# Reading a nanobody interface, change by change

An isoleucine on a strand of the target lies where two binder loops meet, offering both a hydrophobic side chain and a backbone open to hydrogen bonding. The target is an Ig-like domain-containing protein from Fusarium, possibly just one domain of it, and the binder is a nanobody.

Target sequence: MSSLPKHFIIVVNGQHVTKPENDRDEIRPAQVGEKPATFELNENRLISGDWAMGCSKLEGQVPGTRTPSLAVFWFRRGQAEELYPVYLKEGDNGPQLRFACNPVDEEGRPLAVLNKQLLCYTSDNSEPGATVEIVPSED

Starting nanobody: EVQLVESGGGLVQPGRSLTLSCAASGFISSIFFVGWYRQAPGKQRELVAAIIEHVDYYADSVKGRFTISRDNAKNSIYLQMNSLRPEDTALYYCAALGAEVNAFYWGQGTQVTVSS

Folding the sequences together gives this model.
């Protein structure tokens, strides 16, 4: 049982997470912007329409190495297996989305933002963590 | 298909500078992510600097010392490394991701060794 709404929008430092409107691309960087994307979390996949959002497994495809993902991407929903899971963590202040960023990451990272680009991993936390708000959305 | 070739590595003394270059060949018009990674012996590969669309990112360990840049006319990505330290010693890789690809393109790497 989860406190996460079935449908929601994500607000990061007061700006909406927005999804790509280009119908030709298979992969795009995740950003904040004016028009909110509506999300659902299904089996640790963060989905908005024909898109899934998360950290990319493609950064770790060099054999024999692990490379922590930094950037948050949109992949077409049919390619969602190429993204690490997004976990729901119930915190003291309500539900939190935690982005796995390597193959052994069972805890995940909160979202951060730098100049409109969404990131999931900022080593040493030199940038303050973003304020992330999950807002219920009507169907 | 994109191929990436790094150059500019070498042995330098602490406090000196190096410029790494990454020459891209093939089709690169849709590339929106370019980055420099490094891997020291016995350590995980880490992202050092990236350009994501129009935004530059730097790992905290290199902020203020390293600068990433991209020259689309020359199909090249650069890493200017100033005030080098022994802990910057690593194999440095260039990487790129475009909108229609299902993998990151990686170079073979160029070695940077900082020692007195």
């Amino acid at each position: 049982m989860s406190s996460l709404p079935k449908h929601f929008i994500i607000v990061v430092n007061g700006q909406h997470v927005t999804k790509p409107e280009n119908d030709r691309d298979e992969i795009r960087p995740a950003q904040v912007g004016e028009k909110p994307a509506t999300f659902e979390l299904n089996e640790n996949r963060l989905i908005s329409g024909d898109w899934a959002m998360g950290c990319s497994k493609l950064e770790g495809q060099v054999p024999g190495t692990r490379t922590p993902s930094l950037a948050v991407f949109w992949f077409r929903r049919g390619q969602a297996e190429e993204l690490y899971p997004v976990y729901l963590k119930e915190g003291d202040n309500g539900p939190q989305l935690r982005f796995a960023c390597n193959p052994v990451d069972e805890e995940g990272r909160p979202l951060a933002v730098l100049n409109k680009q969404l990131l999931c991993y900022t080593s040493d936390n030199s940038e303050p963590g973003a304020t992330v708000e999950i807002v219920p959305s009507e169907d | 298909e994109v191929q990436l070739v790094e150059s500019g590595g070498g042995l330098v003394q602490p406090g000196r500078s190096l410029t790494l270059s990454c020459a891209a060949s093939g089709f690169i018009s849709s590339i929106f992510f370019v980055g420099w990674y490094r891997q020291a012996p016995g350590k995980q590969r880490e992202l050092v600097a990236a350009i994501i669309e129009h935004v530059d990112y730097y790992a905290d360990s290199v902020k203020g010392r390293f600068t990433i840049s991209r020259d689309n006319a020359k199909n090249s990505i650069y890493l200017q490394m100033n005030s080098l330290r022994p802990e910057d010693t690593a194999l440095y890789y260039c990487a790129a991701l475009g909108a229609e690809v299902n993998a990151f393109y990686w170079g073979q790497g160029t070695q940077v060794t900082v020692s007195s």

Every verdict on binding here is computed from the interface of a predicted structure, with nothing measured. Residues are numbered sequentially along each chain, without an antibody numbering scheme. Each candidate changes the binder and is compared with the parent sequence, the best design up to that point.

## N102->V

Problem. N102, in the binder's CDR3 loop, only grazes target L58. How does valine fare in its place?

Solution. The result is a predicted loss, and the parent sequence stays. The candidate cannot be placed reliably on the target, so there are no contacts to explain why valine fails in this background.

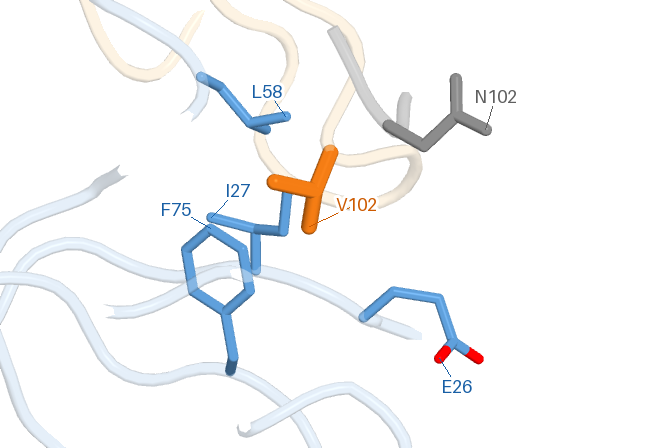
N102->V laid onto the parent's pose near target E26, I27, L58 and F75, with the old side chain gray, the new one orange and target residues blue. These views use one predicted model apiece and draw its polar contacts as dashes; only those that persist from model to model count as bonds in the text.

## F32->V

Problem. F32 in CDR1 rests against target I27, R28, P29 and F73. What follows when its ring gives way to valine?

Solution. This change is expected to enhance affinity greatly, and it is carried forward. V32 keeps only the contact with target P29, while binder F33 now meets target F73. The bulky ring may have crowded the interface, keeping its neighbor from settling.

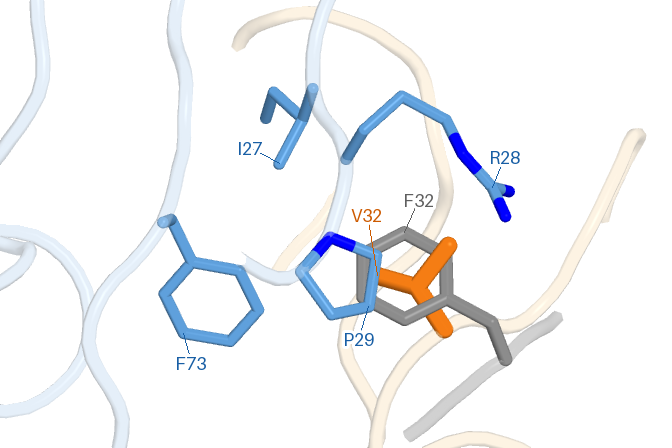
F32->V with target I27, R28, P29 and F73.

## I52->T/Y57->T

Problem. In CDR2, I52 touches target P29, A71 and Q117, and Y57 lies against target L70. What if both become threonine?

Solution. A large predicted loss follows. T52 hydrogen-bonds to target Q117 but leaves P29 and A71, and T57 merely brushes target S69 and L119. Binder H54 gains a hydrogen bond to target Q31, and binder N102 reaches target I27. These additions apparently cannot replace the lost hydrophobic packing, though neither change can be blamed alone.

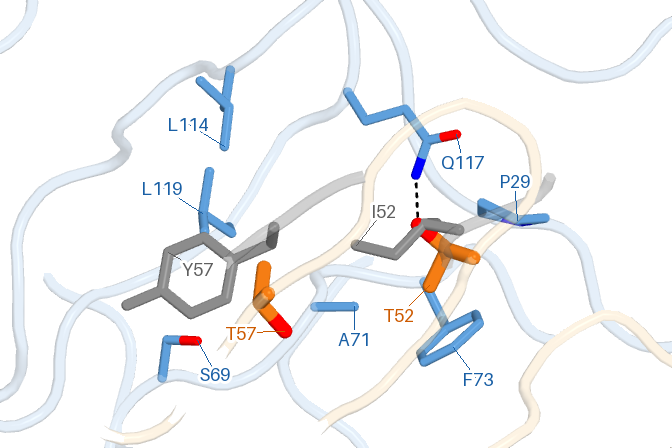
I52->T/Y57->T with target P29, S69, A71, Q117 and L119.

## L97->V

Problem. L97 in CDR3 contacts target I27 and F73. What does a side chain one carbon shorter do?

Solution. It is expected to reduce affinity, so the parent sequence stands. V97 retains target I27 but no longer reaches F73. Binder R45, E53 and F104 pick up target T67, Q117 and S56, respectively, yet an unfilled space beside F73 may cost more than they return.

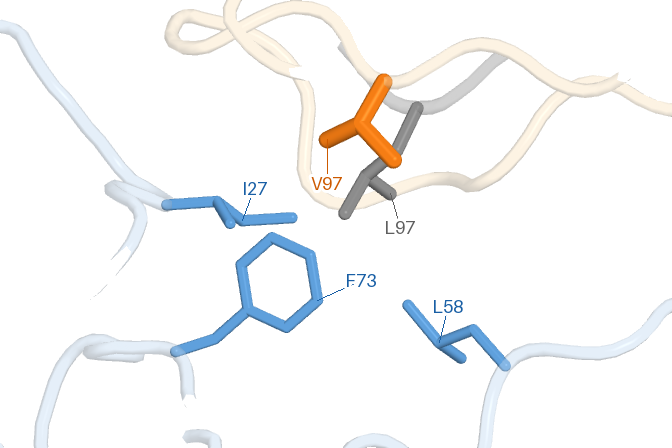
L97->V with target I27, L58 and F73.

## A50->S/G98->L

Problem. A50 in CDR2 lightly touches target L70, and G98 in CDR3 skims target I27. How do serine and leucine compare?

Solution. Together they bring a large predicted loss. No dependable bound arrangement emerges, leaving it unclear whether the added hydroxyl, the leucine or the combination is responsible.

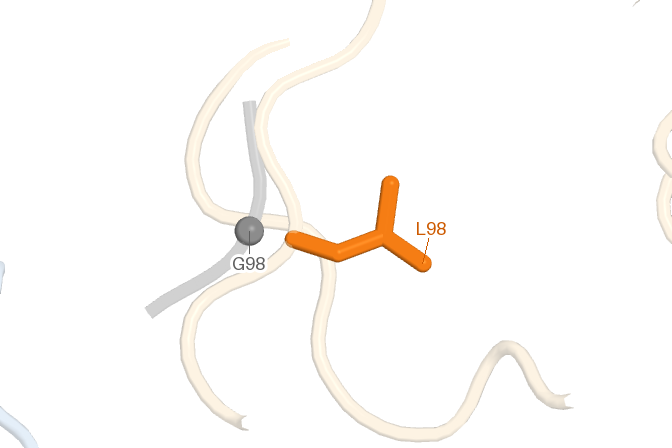
G98->L laid onto the parent's pose, with no target residue near enough to draw.

## A99->Y

Problem. A99 in CDR3 sits against target D25, and its backbone hydrogen-bonds to the backbone of target E26 and I27. What is the effect of tyrosine here?

Solution. Tyrosine is expected to reduce affinity sharply. The candidate's position on the target becomes uncertain. Backbone pairing holds two chains close together, which plausibly leaves too little room for a ring.

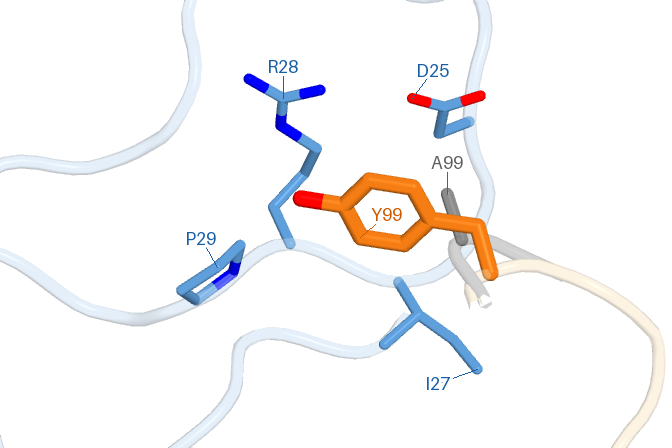
A99->Y with target D25, I27, R28 and P29.

## A99->D

Problem. The same alanine, beside target D25 and paired with E26 and I27, now becomes aspartate. How does a short, charged side chain do?

Solution. The predicted loss is again large, with no trustworthy placement. Repulsion is a likely contributor, since the new carboxylate would lie near the acidic target residues D25 and E26.

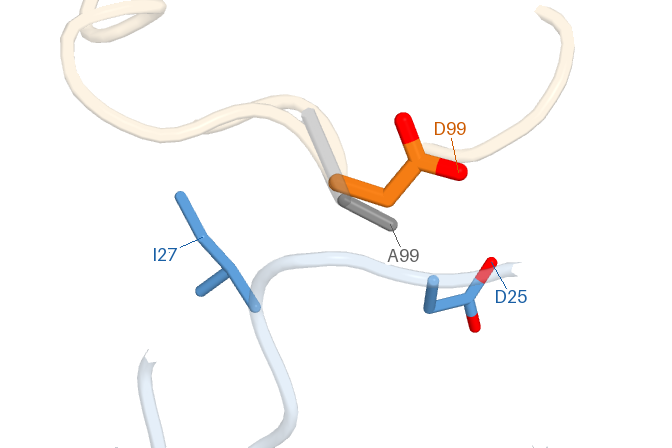
A99->D laid onto the parent's pose near target D25 and I27.

## E53->D/Y57->H

Problem. In CDR2, E53 forms a salt bridge with target R28 and touches P29, while Y57 meets target L70. What comes of aspartate and histidine at these positions?

Solution. This pair is expected to reduce affinity greatly, and its binding geometry is unresolved. Aspartate may be too short for the salt bridge, and histidine offers less hydrophobic surface than tyrosine, but their effects cannot be separated.

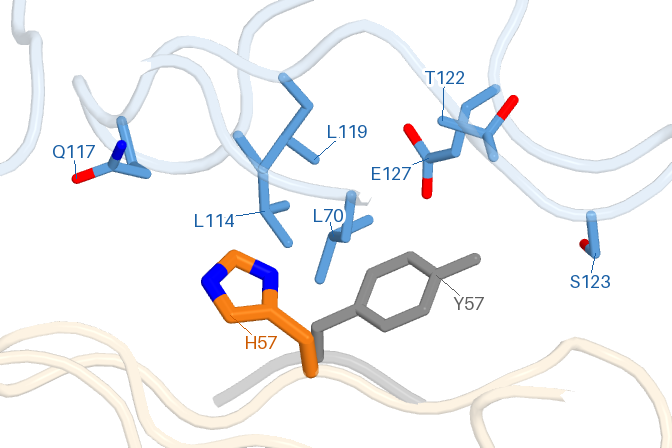
Y57->H laid onto the parent's pose near target L70, L114, Q117 and L119.

## Y57->E/L97->I

Problem. Binder Y57 leans on target L70, and binder L97 on target I27 and F73. What happens with glutamate at the first and isoleucine at the second?

Solution. The candidate shows a large predicted loss and finds no convincing place on the target. A charge among the target's leucines is probably costly, although isoleucine's different branching could also matter.

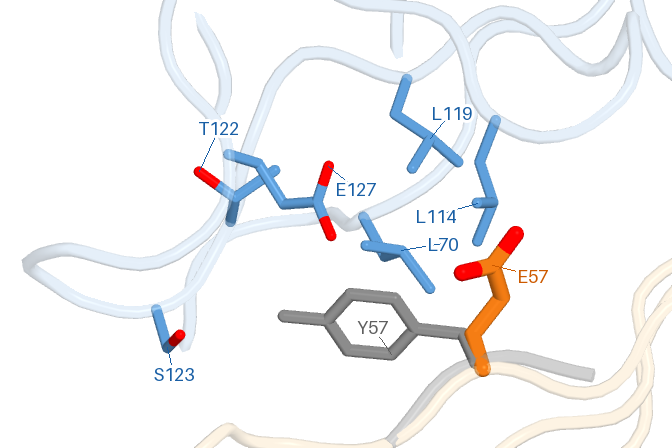
Y57->E laid onto the parent's pose near target L70, L114, L119 and E127.

## Y57->V

Problem. Binder Y57, the partner of target L70, changes alone. How does a small hydrophobic side chain compare with the ring?

Solution. Valine gives a large predicted loss. V57 makes no lasting contact with the target, suggesting that hydrophobic character is of little use here without sufficient reach.

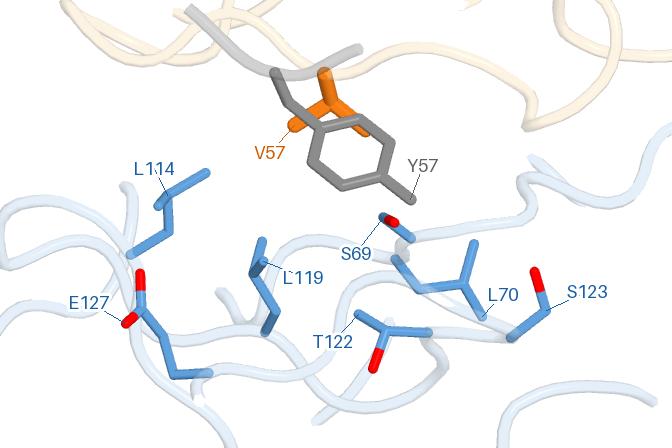
Y57->V with target S69, L70, L114 and L119.

## Y57->K

Problem. Long, flexible lysine replaces binder Y57 next to target L70. Which way does the prediction go?

Solution. The change is expected to reduce affinity substantially. K57 hydrogen-bonds to target S69 and binder F33 gains target E59, but binder L47 loses target L70 and binder I52 loses target Q117. Tyrosine's broad ring seems to support the surrounding packing in a way that length alone cannot.

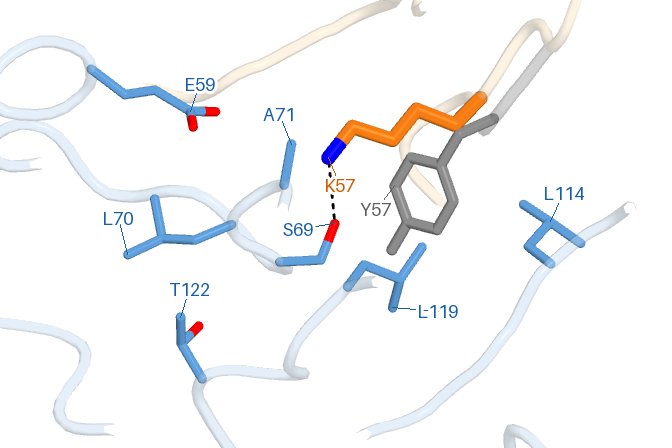
Y57->K with target E59, S69, L70 and A71.

## A99->W

Problem. Binder A99 adjoins target D25 and pairs with the backbone of E26 and I27. What does tryptophan do there?

Solution. It produces a large predicted loss, and no reliable complex is modelled. Taken with tyrosine and aspartate, this suggests that the backbone pairing needs a small, uncharged residue.

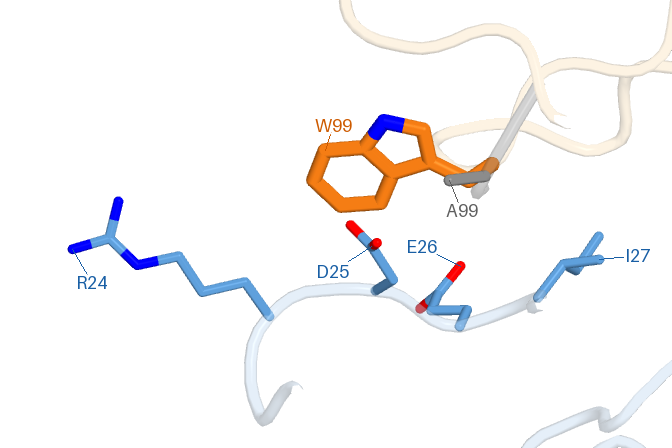
A99->W laid onto the parent's pose near target R24, D25, E26 and I27.

## L97->V/N102->V

Problem. In the parent sequence, L97 touches target I27 and F73, while N102 has no persistent partner. What results when both CDR3 positions become valine?

Solution. The pair yields a predicted gain and joins V32 in the parent sequence. V97 keeps target I27, V102 nestles among target E26, I27, F75 and Q79, and binder F104 now reaches target F73.

Each change alone gives a predicted loss, although N102->V alone is tested only with F32 present. Shortening residue 97 may let the loop settle so that V102 finds a partly hydrophobic patch and F104 covers the vacated surface.

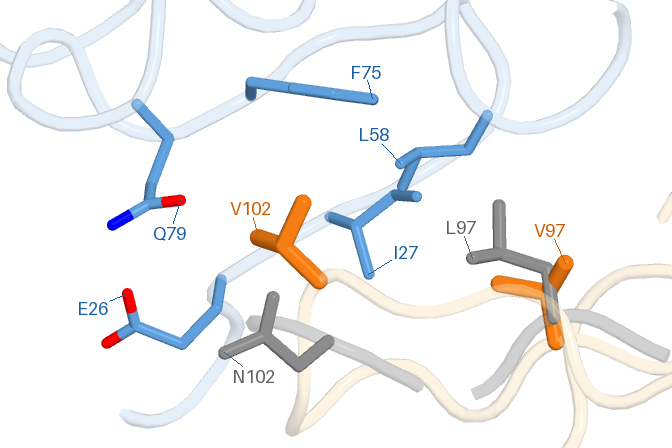
L97->V/N102->V, with the old binder laid onto the new pose, near target E26, I27, L58, F75 and Q79.

## G98->W/V101->H

Problem. In CDR3, G98 grazes target I27, and V101 grazes target E26 and I27. How do two ring-bearing replacements fare?

Solution. They are expected to enhance affinity, and both are carried forward. W98 and H101 make the same faint contacts as before, and binder V102 loses target I27, so the contacts do not explain the result. An effect on loop shape is possible, but neither change can take the credit alone.

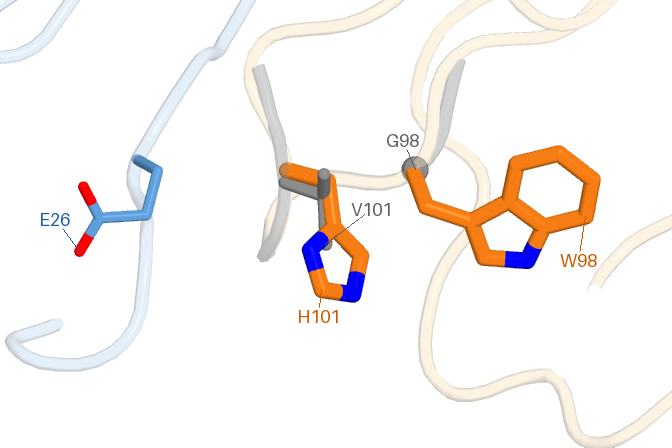
G98->W/V101->H with target E26.

## V55->T

Problem. V55 in CDR2 lies against target L114, N115 and Q117. What happens when threonine swaps one of its methyl groups for a hydroxyl?

Solution. Predicted affinity is essentially unchanged, and the parent sequence keeps valine. T55 touches the same residues, so shape probably matters more than polarity on this partly polar surface.

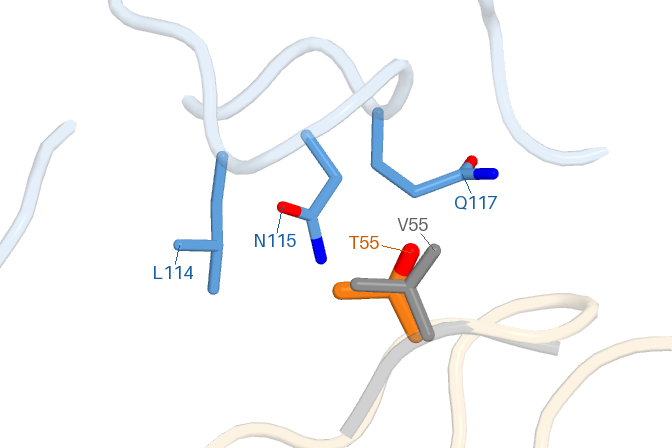
V55->T with target L114, N115 and Q117.

## V102->H/F104->I

Problem. In CDR3, V102 contacts target E26, F75 and Q79, and F104 spans target L58, E59 and F73. What do histidine and isoleucine bring?

Solution. The outcome is a large predicted loss. H102 meets target L58, F75, Q79 and E82 and hydrogen-bonds to Q79, but I104 retains only L58. The binder shifts, losing R45's backbone hydrogen bond to target T67, L47's contact with target L70 and E53's packing against target R28. Either change could drive this movement, which likely outweighs the local additions.

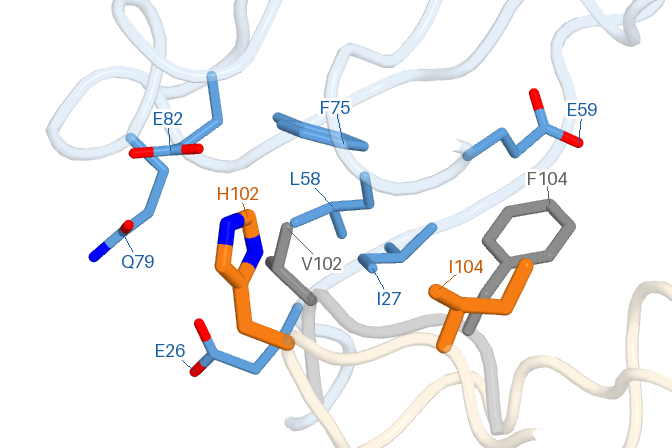
V102->H/F104->I with target E26, L58, E59, F75, Q79 and E82.

## What this target wants

The best design overall carries F32->V/L97->V/G98->W/V101->H/N102->V. It shows a large predicted gain over the start, with a confidently modelled interface.

Final nanobody: EVQLVESGGGLVQPGRSLTLSCAASGFISSIVFVGWYRQAPGKQRELVAAIIEHVDYYADSVKGRFTISRDNAKNSIYLQMNSLRPEDTALYYCAAVWAEHVAFYWGQGTQVTVSS

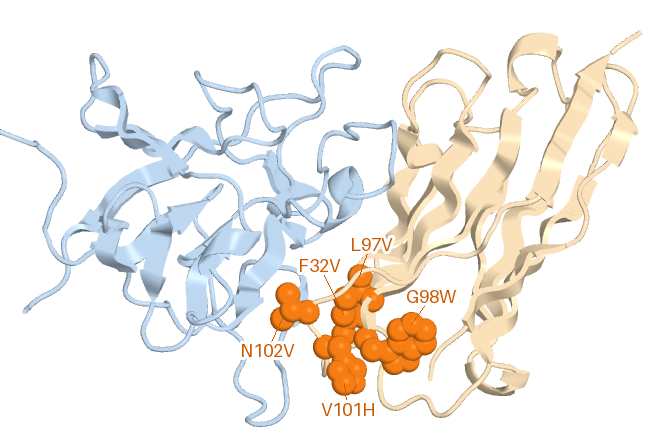
The whole final complex, with the target pale blue, the binder pale orange and side chains that differ from the start as orange spheres.

Along the target's stretch from D25 to P29, the predictions favor compact binder residues: valine at 32, and alanine at 99, where the backbones pair. They favor valines at 97 and 102 as a pair, with binder F33 and F104 covering target F73. W98 and H101 are also favored together, for unclear reasons.

In CDR2, tyrosine at 57, against target L70 and L114, outranks every alternative tried, while position 55 accepts valine or threonine. The best design keeps hydrophobic I52 and the salt bridge from E53 to target R28, though neither is tested alone. Its framework adds hydrogen bonds from Y37 to target E59 and from R45 to target T67, packing of L47 against target L70, and a salt bridge from K63 to target E127.

The predictions disfavor phenylalanine at binder position 32, bulk or negative charge at 99, small or charged residues at 57, and new hydrogen bonds that come at the expense of hydrophobic packing.